# Mutations in a minibinder against a Rickettsiales CarD family transcriptional regulator

Target sequence: MSKQYSFNIGDSVVYPTHGVGKILSEEVDNYGGIEIKVYVITFENNNMTLRIPQSRATKVGLRPLCSNEFLNKALDVLSGKKIKLNKGMWSKRVQQYETKINSGNVIAIAEVIKELHSNVEKSERSYSEKIIYNDALERLAGEYAAMCKVELEEAINKINDKLNF

Starting binder sequence: PSLAQMILALATRVLKIMTEREEEEDIREFIRVLRKLMKEFKKESNKKVRREVAKFANFLKQYLKSGVFPDDKELFRVVEEFIKLVEENQ

The 90-residue binder meets the CarD family regulator through helices 1 and 3 and nearby loops. One side of the site is a largely nonpolar patch of target residues Y31, I34 and I36, on strands flanking a glycine turn. The other comprises target Y15, a strand spanning M48 to P53, and a helix carrying R56.

All structures and effects on binding are computed rather than measured, and reflect a prediction model's assessment of the interface. Each candidate is made from, and compared with, the best design so far, called the template.

## 1. S66H

S66H is predicted to be detrimental to binding. Binder S66, in helix 3, lies against target L50 and hydrogen bonds to the R51 backbone, while its own backbone bonds to target Y15. The variant has no reliable modelled pose, so the contacts leave the cause open.

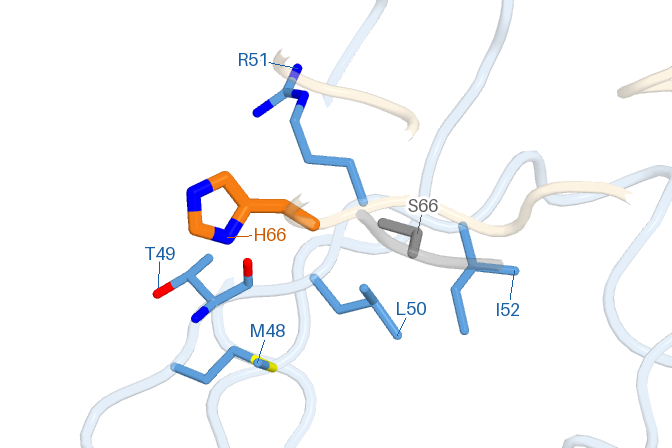
S66H near target L50, R51 and I52, with the old side chain gray, the new one orange and target residues blue. These views use one predicted model apiece and draw its polar contacts as dashes; some don't hold up in repeat predictions, and the text doesn't count them.

## 2. S66D

The modelled S66D complex is much less tight than that of the template. Aspartate may suffer from bringing a charge beside target L50 while being unable to donate serine's hydrogen bond, although its placement is uncertain.

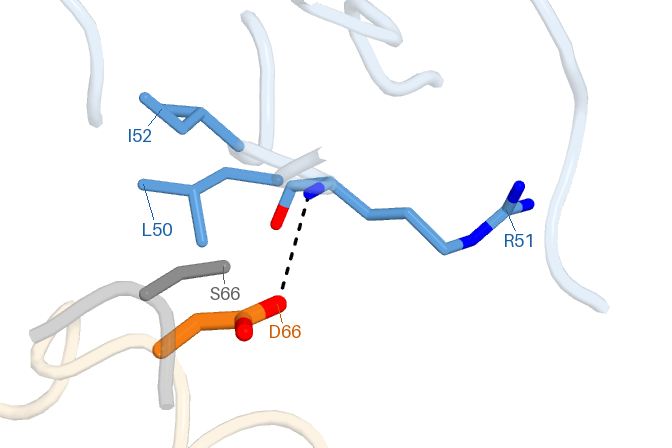
S66D beside target L50, R51 and I52.

## 3. K16R

With K16R, the binder is expected to bind about as before. In helix 1, lysine's hydrogen bond to the target E35 backbone gives way to arginine packing against I34 and I36, and binder V68 loses contact with target V60. The changes seem to offset one another, and the template keeps K16.

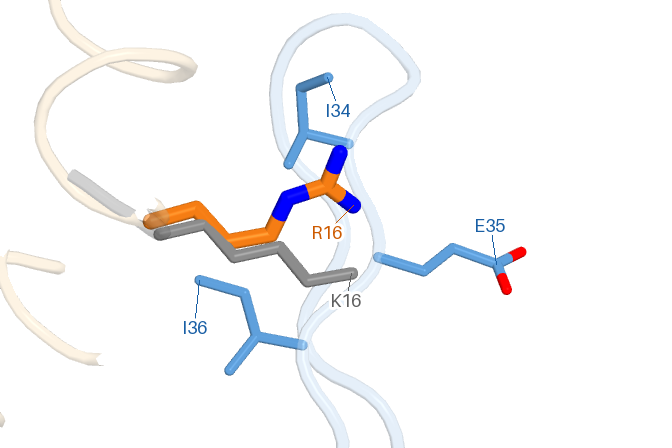
K16R with target I34, E35 and I36.

## 4. S66E

One would expect the S66E variant to bind far more weakly than the template. No dependable pose emerges. Glutamate reaches farther than aspartate yet fares similarly, suggesting that negative charge is poorly suited to this part of the target strand.

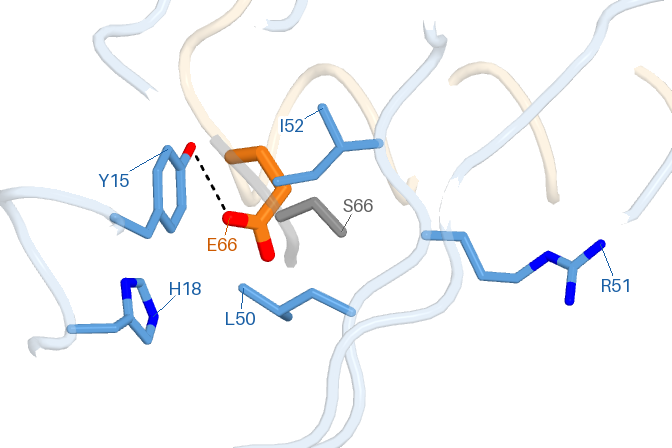
S66E among target Y15, H18, L50 and R51.

## 5. Y63E

The predicted interaction suffers greatly with Y63E. Binder Y63, in helix 3, rests on target P53, whereas the variant cannot be placed with confidence. A carboxylate is probably a poor partner for the nonpolar proline ring.

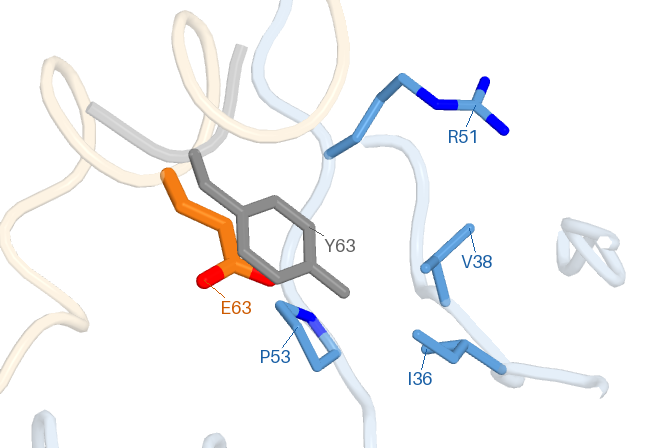
Y63E near target I36, V38, R51 and P53.

## 6. S66P

S66P appears highly detrimental to computed binding, and the pose is unresolved. Proline lacks both serine's hydroxyl and a backbone amide hydrogen, so it may distort the end of helix 3 and disturb the bonds to target Y15 and R51.

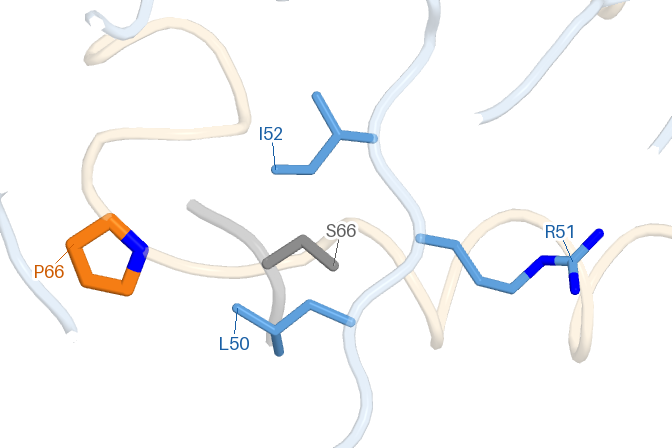
S66P laid onto the template's pose, beside target L50, R51 and I52.

## 7. Y63M

The Y63M complex is predicted to be much tighter than that of the template. Methionine retains the contact with target P53 and adds one with R51. In helix 1, binder I7 gains target Y31 and binder L8 gains G32 and I34, while binder T12 leaves Y31 and I34 and binder K16 loses its bond to E35.

A flexible, nonpolar side chain may fit against the strand better than a rigid ring, letting the neighboring helix settle differently. This candidate becomes the template.

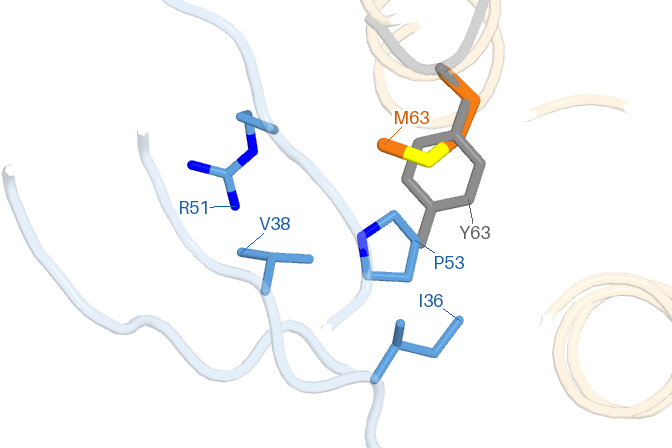
Y63M with target I36, V38, R51 and P53.

## 8. A11V

Carrying A11V, the binder is expected to engage the target much less readily. Both residues touch target Y31 and I34 from helix 1, but with valine, binder I7 and F56 lose Y31 and binder L8 loses target G32. The branched side chain may act as a wedge where alanine permits a close approach.

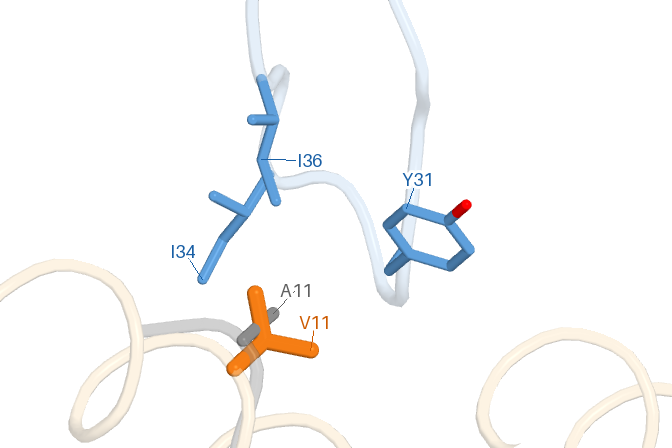
A11V beside target Y31, I34 and I36.

## 9. S66Q

One would expect far weaker binding from S66Q than from the template. The serine it replaces bonds to target Y15 and R51, and the variant lacks a trustworthy pose. Since glutamine is neutral, charge alone is unlikely to explain the losses at this position.

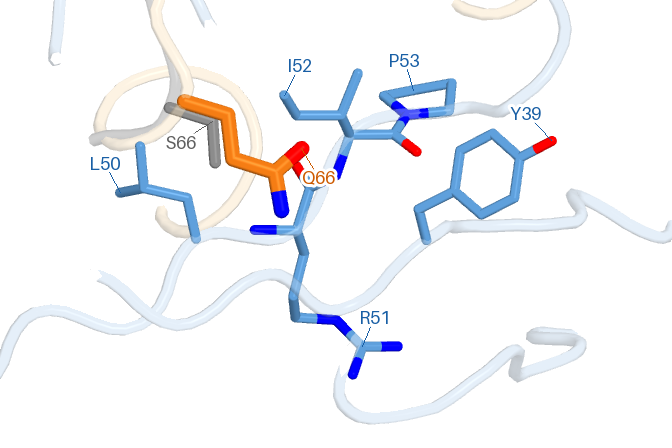
S66Q laid onto the template's pose, near target L50, R51, I52 and P53.

## 10. Q62R

The computed interaction deteriorates sharply with Q62R. Binder Q62, in helix 3, lies against target R51, so arginine would bring two positive charges together. Repulsion is plausible, but there is no reliable pose to confirm it.

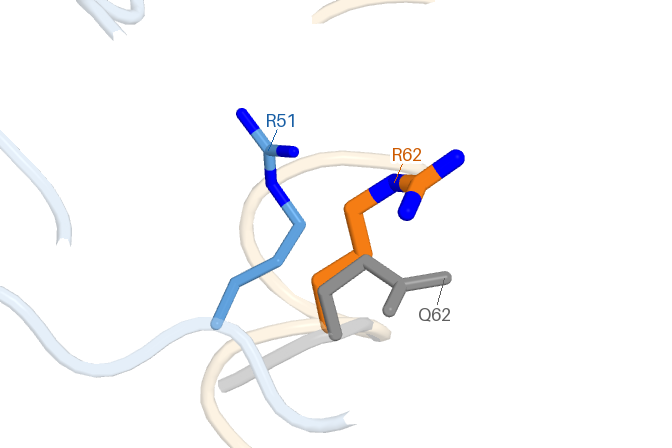
Q62R next to target R51.

## 11. E22Q

E22Q is predicted to impair binding. Binder E22, in a loop, forms a salt bridge with target R56; glutamine keeps the packing but offers only a neutral hydrogen bond. The pose also shifts, rearranging the contacts of helix 1 around target Y31. Loss of the charge pair is the likely cost.

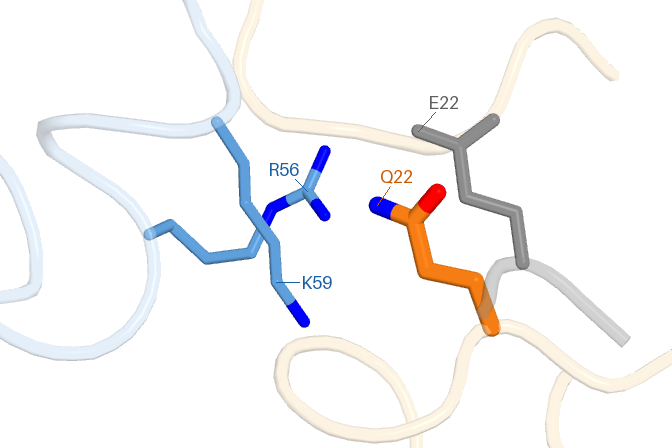
E22Q with target R56 and K59.

## 12. F69L

The modelled F69L complex is tighter than that of the template. This binder loop position only grazes target R56 with either side chain, so the contacts do not explain the gain. F69L joins Y63M in the template.

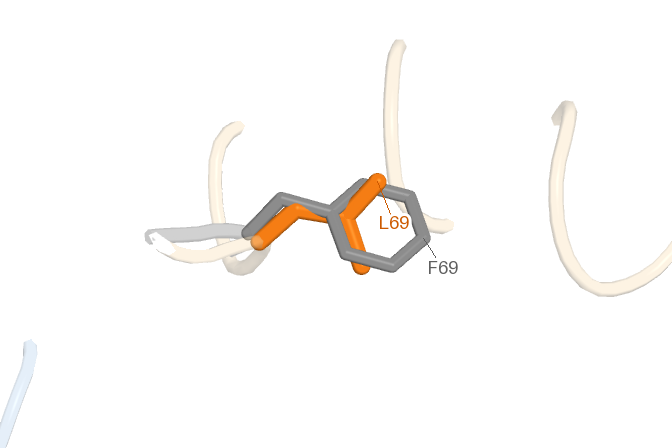
Close-up of F69L in the binder.

## 13. E20V

With E20V, the binder is predicted to bind less readily. Neither residue makes a consistent target contact in this background. Valine's low helix propensity could unsettle helix 1, but the interface offers no direct explanation.

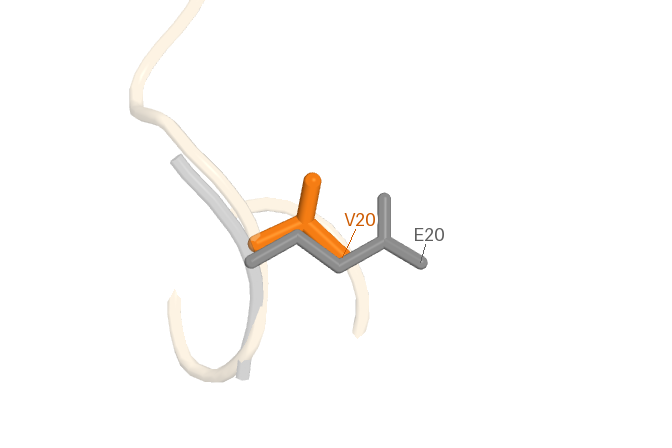
Close-up of E20V in the binder.

## 14. S66H

One would expect S66H, now alongside M63 and L69, to bind more tightly than the template. Histidine gives up the bond to the target R51 backbone but keeps the backbone bond to Y15, adds a hydrogen bond to H18, and lies against M48 and L50. The pose shifts, with binder L8 and A9 gaining contacts around the target's glycine turn as binder I7 and A11 leave Y31.

The same mutation is unfavorable in candidate 1, so its value apparently depends on Y63M, F69L or both. S66H is carried forward.

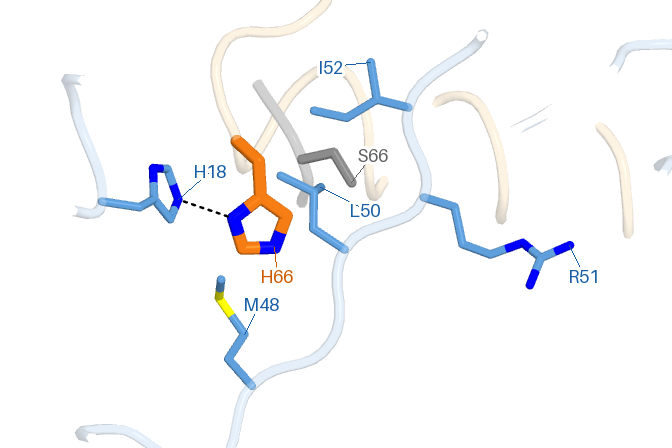
S66H among target H18, M48, L50 and R51.

## 15. M63Y

The predicted interaction suffers heavily with the reversion M63Y. Tyrosine still touches target P53, but binder F59 loses V38 and P53, and binder A9 loses target I34. Together with candidate 7, this suggests that the ring hinders packing by other binder residues.

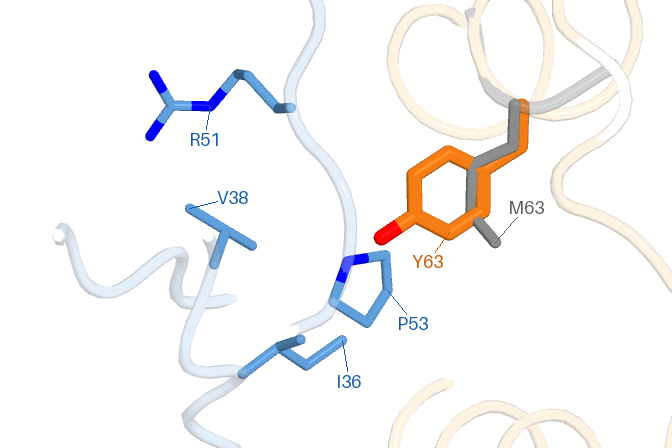
M63Y near target I36, V38, R51 and P53.

## 16. F59A

F59A appears severely detrimental to modelled binding. From helix 3, binder F59 spans target Y31, I36, V38 and P53. Alanine reaches only Y31, and the binder adopts a different pose. The phenyl ring probably anchors the interface by linking the two sides of the site.

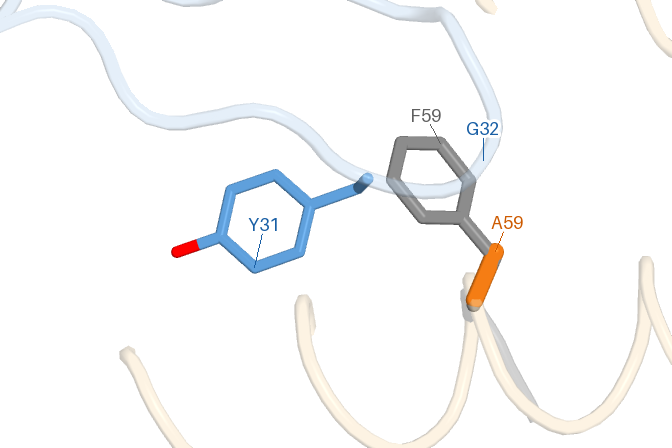
F59A beside target Y31 and G32, with the old binder laid onto the new pose.

## 17. T12W

The T12W complex is computed to be far looser than that of the template. In helix 1, tryptophan preserves threonine's packing against target Y31, I34 and I36 but loses its hydrogen bond to the Y31 backbone. Binder L8 and A9 lose contacts at the turn, although binder K16 gains target I34 and binder V68 gains R56. Both the lost bond and the added bulk may contribute.

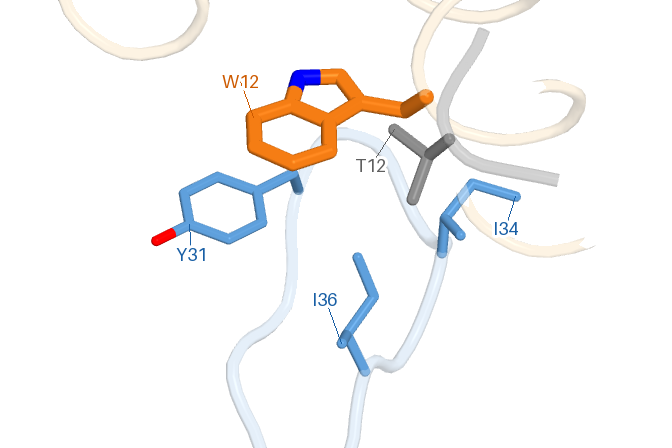
T12W with target Y31, I34 and I36.

## Final design and target preferences

The best design is candidate 14, which carries Y63M, S66H and F69L. It has a confidently modelled interface and is predicted to bind far better than the starting binder.

Final binder sequence: PSLAQMILALATRVLKIMTEREEEEDIREFIRVLRKLMKEFKKESNKKVRREVAKFANFLKQMLKHGVLPDDKELFRVVEEFIKLVEENQ

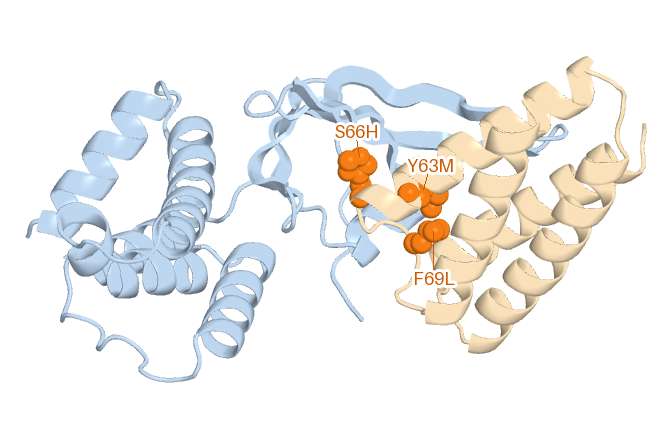
The final complex, with the target pale blue, the binder pale orange and the side chains that differ from the start as orange spheres.

The predictions favor a nonpolar center on binder helix 3, with a large ring at position 59 bridging target Y31 and P53, and flexible methionine at 63 in preference to tyrosine or glutamate. Where helix 1 meets target Y31 and I34, they favor compact side chains: alanine at binder position 11 and hydrogen-bonding threonine at 12.

At the edges, they favor an acidic residue at binder position 22 opposite target R56, and histidine at 66 reaching target H18, M48 and L50, though the latter helps only in the background containing M63 and L69. Binder L69 and E20 are also preferred, for reasons the contacts do not reveal, while position 16 accepts lysine or arginine in the starting design. The substitutions to avoid, in the backgrounds tried, are added bulk at binder positions 11 and 12, truncation at 59, arginine at 62 beside target R51, and acidic residues, glutamine or proline at 66.